Client: How does a small helical binder hold on to a site where greasy side chains sit among charged ones? Covering the former sheds water favorably, but burying the latter without partners is costly. My target is bcl-2-like protein 15 from Apodinae.

The target sequence: MTTFEKQTECVVEALFSDLFSEDETQCRSLETDCGGPAQAASEPPPAFDPVLVASRLRRMGDQCNLDFERVSSKDLAEVLEGKMEKFEAAVGSLSSTWSAQNPEMAYEIAFLSVSVKLIMHVAKKIPAMVHPHQLIQVINGNPQVRSYIEARGGWENLEN

The starting minibinder: SLSKKERKAIVEEVIRLLKILFGNTGNEEGERYIKELENLDVDDPKFRLLVIEIIFFLDEVKSDNKAIIEEAQKLLQKLFQ

The predicted pose of the binder on its target:
């Protein structure tokens, strides 16, 4: 219902579109996108661009160096079973670890990075088990992350 | 979309491939997964968890038989379509 929550849905859906369209549609995506917002060279960009924010989230996930290969196969399987409690607990635990390894990083950035990294890790092996609602619910269910993003002017300012 | 018969056929082939990979190798984890697949019905509530666990386990395996590892993963992934 809130603007933040609706924007989260748009951003995550753009992220998933990017993750599952990389193979054969890369050039086609560029063709489609080039017909739109890039045309307005002297106009300011729209205030909220979910594709741009999704690319920032993807980079944050890529930069998360947690060693998921050492997470037990049983734990990963339980996350994929789709129980949101298990997914939320895994993200919370891994975020605390990542934040501790990077003390100058805000916890909320670590949380977003880990959430995206876990989804990317799973999507690589069993893409059919990964759905946007998992990531949407984890982000929108975390009032600390919402407050952090809103205090900085919203999703469009995530990367600076 | 896959019938029970089709899922059983996939499991039987995966068991065959896992026995090639881990039979007589002393890999206790691999041998345990073979036994679990042999003893668990494809309609058991725990079946999906076991299959997911094996897919990720196979990423950790250091073996010269990479083609067999990839084929076993492909077969298991079909169970999720």
């Amino acid at each position: 219902m809130t603007t933040f929550e609706k924007q989260t849905e748009c951003v995550v859906e753009a992220l998933f579109s990017d993750l599952f369209s990389e193979d054969e549609t890369q050039c086609r995506s560029l063709e489609t996108d080039c017909g739109g917002p890039a045309q307005a060279a002297s106009e300011p960009p729209p205030a909220f661009d979910p594709v741009l924010v999704a690319s920032r989230l993807r980079r944050m996930g890529d930069q998360c160096n947690l060693d998921f290969e050492r997470v037990s196969s049983k734990d990963l399987a339980e996350v994929l079973e789709g129980k949101m409690e298990k997914f939320e607990a895994a993200v919370g635990s891994l975020s605390s670890t990542w934040s501790a390894q990077n003390p100058e990083m805000a916890y909320e950035i670590a949380f977003l990075s880990v959430s995206v990294k876990l989804i990317m890790h799973v999507a690589k092996k069993i893409p059919a088990m990964v759905h946007p609602h998992q990531l949407i619910q984890v982000i929108n269910g975390n009032p600390q992350v919402r407050s952090y993003i809103e205090a900085r002017g919203g999703w469009e300012n995530l990367e600076n | 979309s896959l019938s029970k018969k089709e899922r059983k056929a996939i499991v039987e082939e995966v068991i065959r491939l896992l026995k090639i990979l881990f039979g007589n190798t002393g890999n206790e984890e691999g041998e345990r997964y073979i036994k679990e697949l042999e003893n668990l019905d494809v309609d058991d509530p725990k079946f999906r968890l076991l299959v997911i666990e094996i897919i990720f386990f196979l990423d950790e395996v250091k073996s010269d038989n990479k083609a067999i590892i990839e084929e076993a993963q492909k077969l298991l992934q079909k169970l999720f379509q």

Consultant: Mostly through its third helix. Binder I52 and F56 cover a nonpolar patch that includes target A77 and L80, while binder D59 forms a salt bridge with target K125. From the fourth helix, F80 rests against target I126 and M129. All the structures and outcomes here are model predictions, with no experiment behind them.

Client: Take the binder mutation L49S: good idea or bad idea for binding?

Consultant: Neither, really; predicted binding holds steady. In the third helix, leucine lies against target A77, E78 and E81, whereas serine only grazes A77 and E81. That suggests leucine contributes little on this acidic rim. The starting design stays.

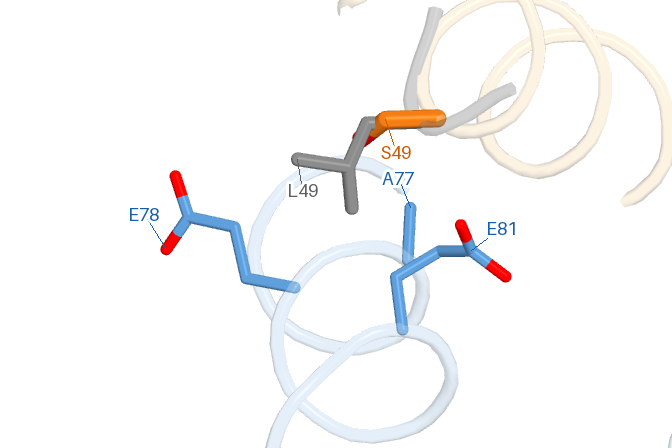
L49S beside target A77, E78 and E81, with the old side chain gray, the new one orange and target residues blue. In every panel, a dashed line is a polar contact in that particular model; a bond that most other predictions lack is treated as absent in the text.

Client: Does the variant with F56I, D59N and F80M gain or lose affinity?

Consultant: It is predicted to lose a great deal, and has no reliable placement on the target. It gives up the ring against target S73, L76, L80 and K125, the charge paired with K125, and the ring against I126 and M129. Any of these losses could matter, so it is set aside with the cause unresolved.

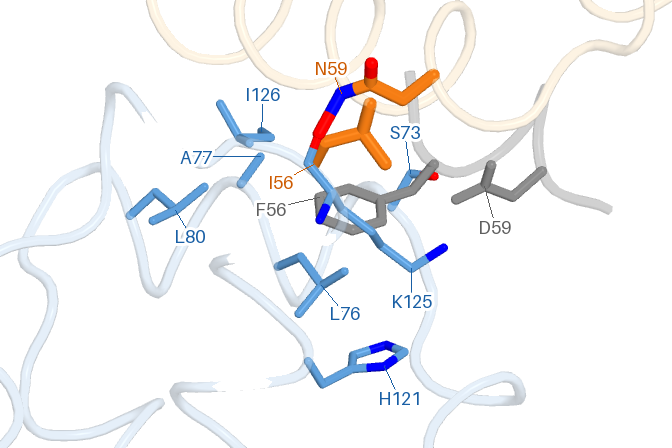
F56I and D59N near target L76, L80 and K125.

Client: Up, down or flat: how does E60R affect binding?

Consultant: Up, by prediction. Glutamate at this third-helix position hardly reaches target E69, V71 and S73. Arginine hydrogen-bonds to the backbone of E69 and V71, lies along S72 and S73, and also hydrogen-bonds to S73. Its long side chain probably suits this loop because it can donate hydrogen bonds to backbone carbonyls, which glutamate cannot. This becomes the best design so far.

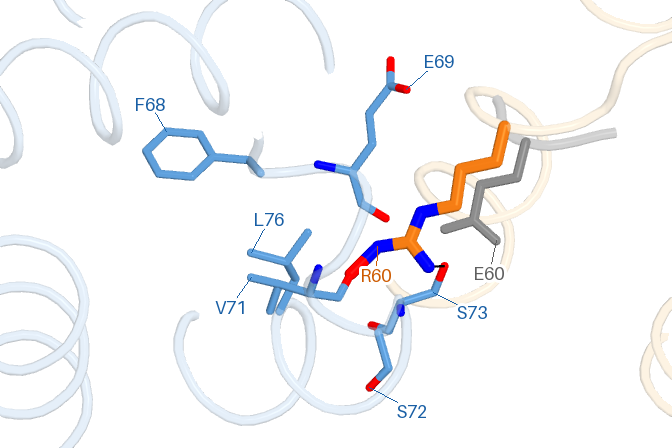
E60R beside the target stretch from F68 to S73.

Client: Are L49F and F80V together likely to harm binding?

Consultant: Yes, the prediction is plainly worse. Phenylalanine at 49 keeps leucine's neighbors and adds target K74, but valine at 80 scarcely reaches target I126 and M129. Binder R60 also loses its hydrogen bond to target V71 and its contact with S72. Lost nonpolar cover at 80 is a plausible cause, though the mutations are not separated. Neither is kept.

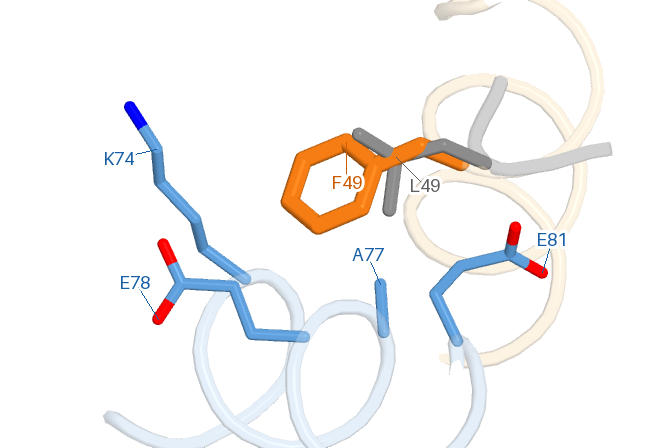
L49F with target K74, A77, E78 and E81.

Client: Does combining E53L, F57G and D59Q raise, lower or preserve binding?

Consultant: It lowers predicted binding sharply, leaving the docking uncertain. Binder E53 lies against target S73 and K74, F57 makes a backbone hydrogen bond with S73, and D59 pairs with K125. The variant removes negative charge beside those lysines and puts flexible glycine into a helix, either of which might hurt. It is dropped.

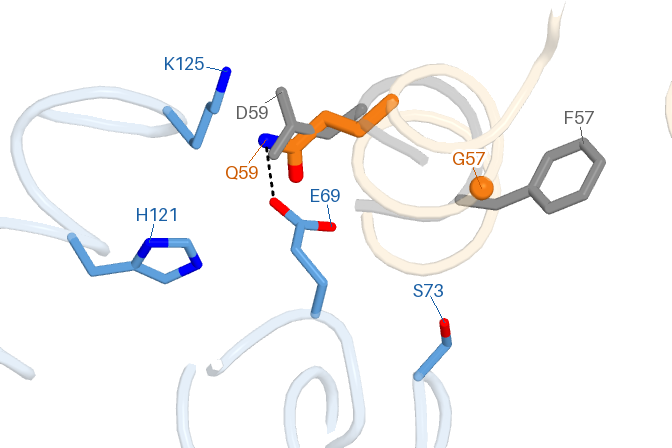
D59Q and F57G near target E69, S73 and K125.

Client: Does the binder bind better with V11T and L49S?

Consultant: Yes, better in the model. Position 11, in the first helix, stays off the target, while serine at 49 now hydrogen-bonds to target E81. Binder F56 gains target A77 and V122, and I55 gains K125. Meanwhile binder R48 loses a salt bridge to target E81, I52 leaves I126, and R60 loses its bond to S73.

The interface seems to resettle, but L49S alone was neutral before R60 arrived, so neither mutation can take sole credit. Both join E60R in the best design so far.

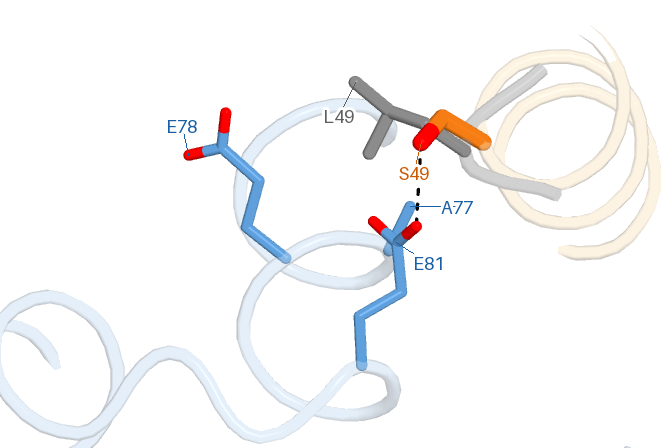
L49S beside target A77, E78 and E81.

Client: What about I52Y, E53R and F80Q: good idea or bad?

Consultant: Bad idea; predicted binding plunges, and no dependable arrangement emerges. Binder I52 normally nestles among target A77, L80, E81 and M129. Tyrosine adds bulk there, arginine puts positive charge near target K74, and glutamine offers a polar group to target I126 and M129. Each is a possible mismatch, and none is carried forward.

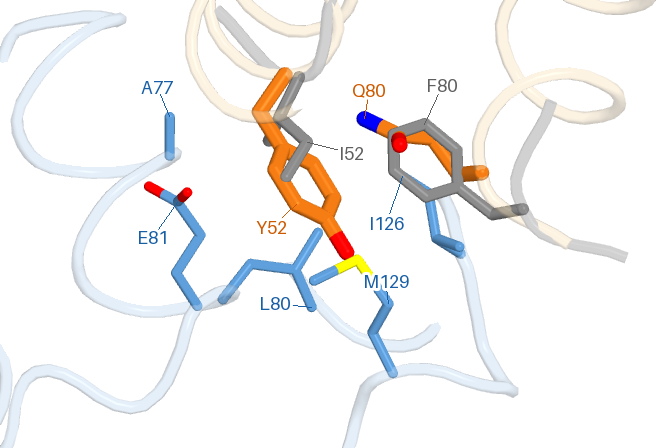
I52Y and F80Q, laid onto the earlier design's pose, near target L80, I126 and M129.

Client: Is affinity gained or lost with S49A, I52N and R60Q?

Consultant: Much of it is lost, by prediction, and the model cannot settle on a complex. Alanine lacks the hydroxyl that bonds to target E81, and asparagine brings polarity to the greasy patch. Glutamine is shorter than arginine, which here bonds to the backbone of target F68 and V71. The blame cannot be divided, and the best design so far stands.

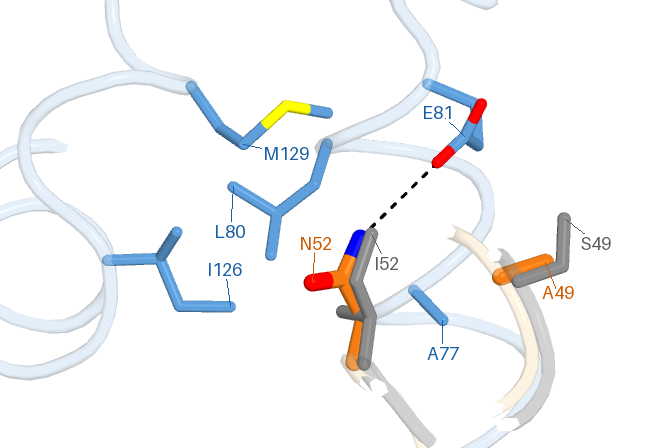
I52N and S49A near target A77, L80 and E81.

Client: And I52Y alone: up, down or flat?

Consultant: Predicted binding goes far down. Tyrosine keeps isoleucine's neighbors and even adds target I126. However, binder R60 loses its backbone bonds to target F68 and V71, regaining only one to S73, and binder F80 leaves target M129. The larger ring seems to shift the binder at the expense of contacts elsewhere. This could be enough to explain the earlier variant containing it. Isoleucine stays.

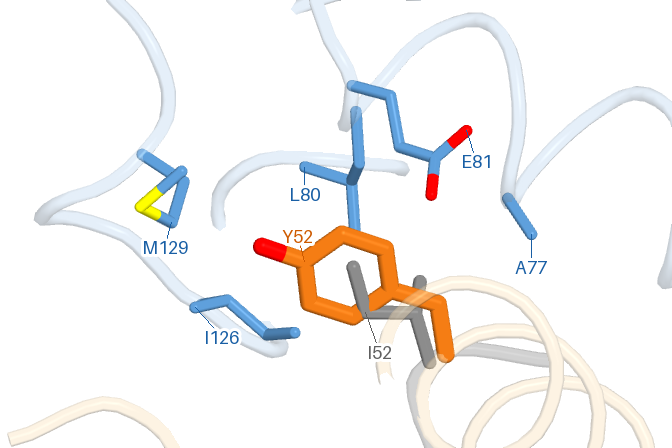
I52Y among target A77, L80, E81, I126 and M129.

Client: Is E71R in the binder likely to be harmful?

Consultant: No, it is predicted to be about neutral. Neither side chain at this fourth-helix position makes lasting contact with the target, which probably explains why reversing the charge matters so little. It is not adopted.

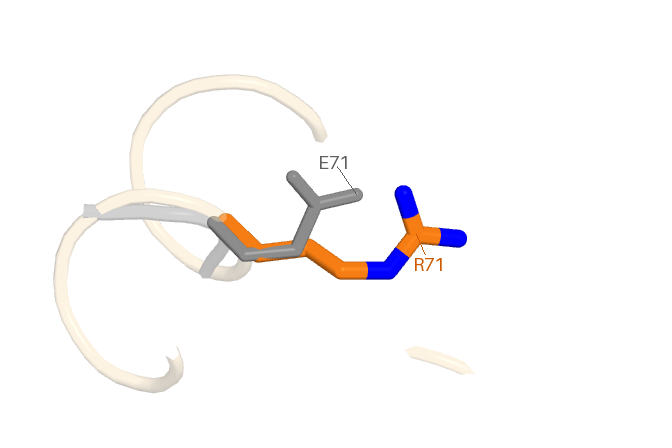
E71R, with no target residue close enough to draw.

Client: Do I52V, E53D and F56V raise, lower or preserve binding?

Consultant: They lower it greatly in the prediction, with no trustworthy fit to the target. All shorten third-helix side chains. Binder F56 spans target S73, L76, A77, L80, V122 and K125, which valine could hardly cover, and the other mutations reduce reach toward target M129 and K74. An underfilled interface is a reasonable inference for the group, which is discarded.

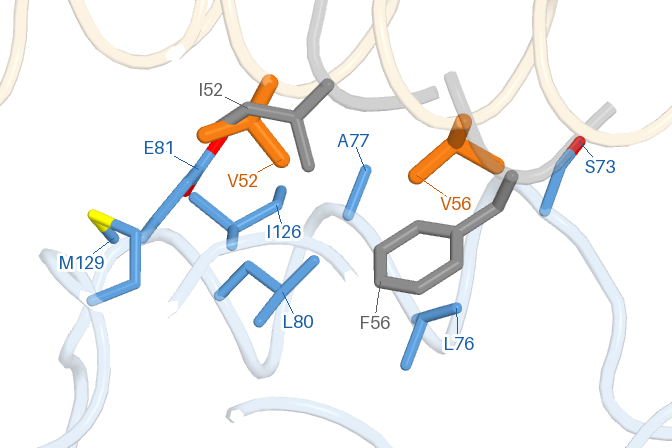
F56V and I52V near target L76, A77, L80 and M129.

Client: Is binding better with V14A, D64V and Q77I?

Consultant: Yes, it is predicted to be better. Binder position 14 in the first helix and position 64 in a loop have no persistent contact with the target, before or after. At 77, in the fourth helix, glutamine's hydrogen bond to the backbone of target K125 gives way to isoleucine resting against that residue, while binder I55 loses target I126.

Lysine's hydrocarbon stem can suit a nonpolar neighbor, but the contacts do not clearly explain the gain, and the distant mutations may contribute. All are kept in the best design so far.

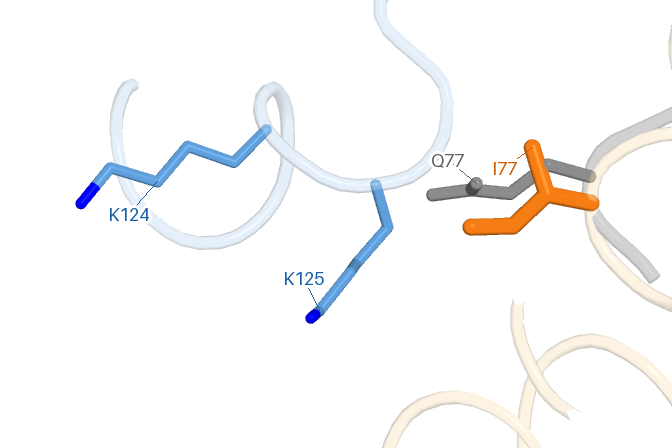
Q77I beside target K124 and K125.

Client: R60Q with I77V: good idea or bad idea?

Consultant: Bad idea; expected binding drops steeply. Arginine bonds to the backbone of target F68, E69 and V71, whereas glutamine only brushes E69, V71 and S73. Valine likewise falls almost out of reach of target K125. Both look too short, though their separate costs are unknown. R60 and I77 remain.

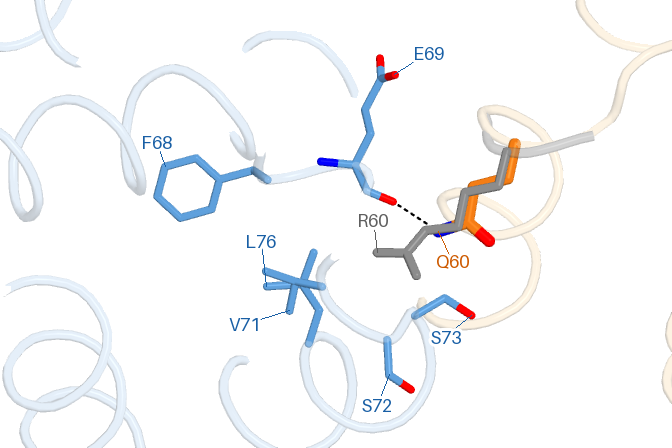
R60Q beside target F68, E69, V71 and S73.

Client: Does the K5L and N24G variant gain or lose affinity?

Consultant: Neither; computed affinity is roughly conserved. Binder position 5 in the first helix and position 24 in a loop do not engage the target in either form, which fits the lack of effect. The best design so far is unchanged.

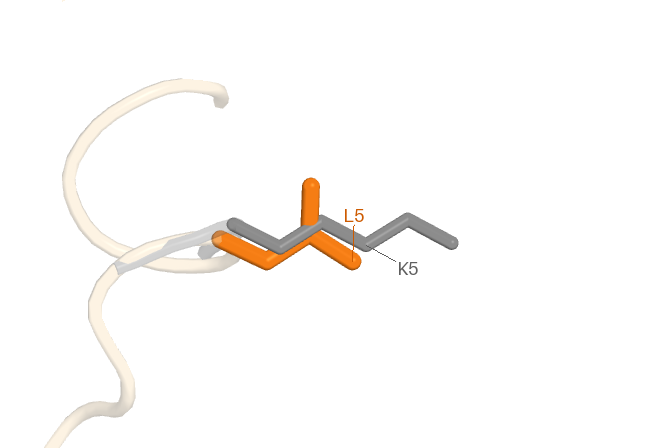
K5L, with no target residue near enough to show.

Client: Up, down or flat for I77V with F80L?

Consultant: Far down, according to the model. Valine again only skims target K125, and leucine at 80 keeps target I126 but loses M129. Binder S49 loses its bond to target E81, I55 leaves K125, and F56 leaves A77. Binder R48 regains its salt bridge to target E81, and I52 and I55 return to I126, apparently without compensating. Both variants containing I77V fare badly, but it never appears alone. These mutations are not kept.

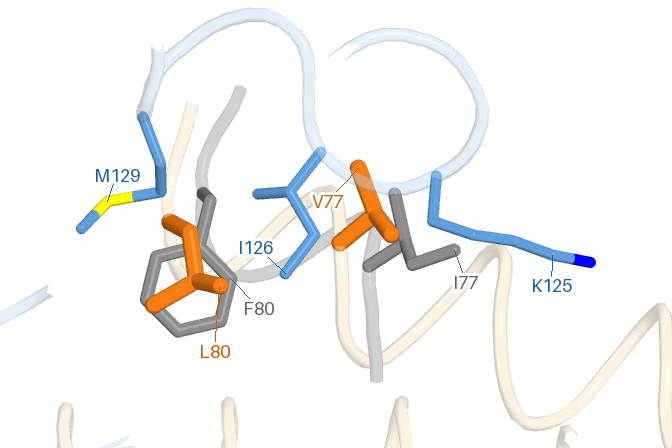
F80L and I77V near target K125, I126 and M129.

Client: Which design is best overall?

Consultant: The one carrying V11T, V14A, L49S, E60R, D64V and Q77I. It is predicted to bind far better than the start, with a confidently modelled interface.

Its sequence: SLSKKERKAITEEAIRLLKILFGNTGNEEGERYIKELENLDVDDPKFRSLVIEIIFFLDRVKSVNKAIIEEAQKLLIKLFQ

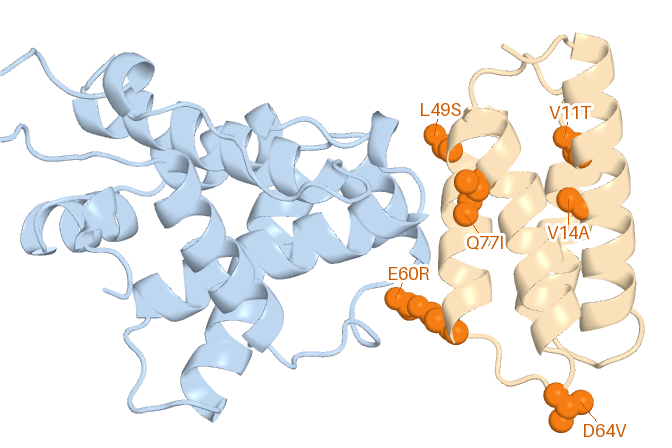
The final complex, with the target pale blue, the binder pale orange and side chains that differ from the start as orange spheres.

Client: So what does this target want from a binder?

Consultant: The predictions favor a closely fitted nonpolar center with polar partners around it. In the binder, that means isoleucine at 52 against target A77, L80 and M129, phenylalanine at 56 across L76, L80 and V122, and phenylalanine at 80 over I126 and M129. At the edge they favor arginine at 60, reaching the target backbone at F68, E69 and V71. These two choices, R60 and I52 rather than tyrosine, have the clearest support because single mutations isolate them.

With less certainty, they favor surrounding target K125 with binder I55, I77 and the acidic D59, keeping binder E53 and F57 by target S73, and offering target E81 a small hydrogen-bond donor such as binder S49. They argue against a bulky ring at 52, against shrinking the central side chains or making them polar, and against shortening 60 and 77 together. Extra contact at one position is no advantage if it costs the fit elsewhere.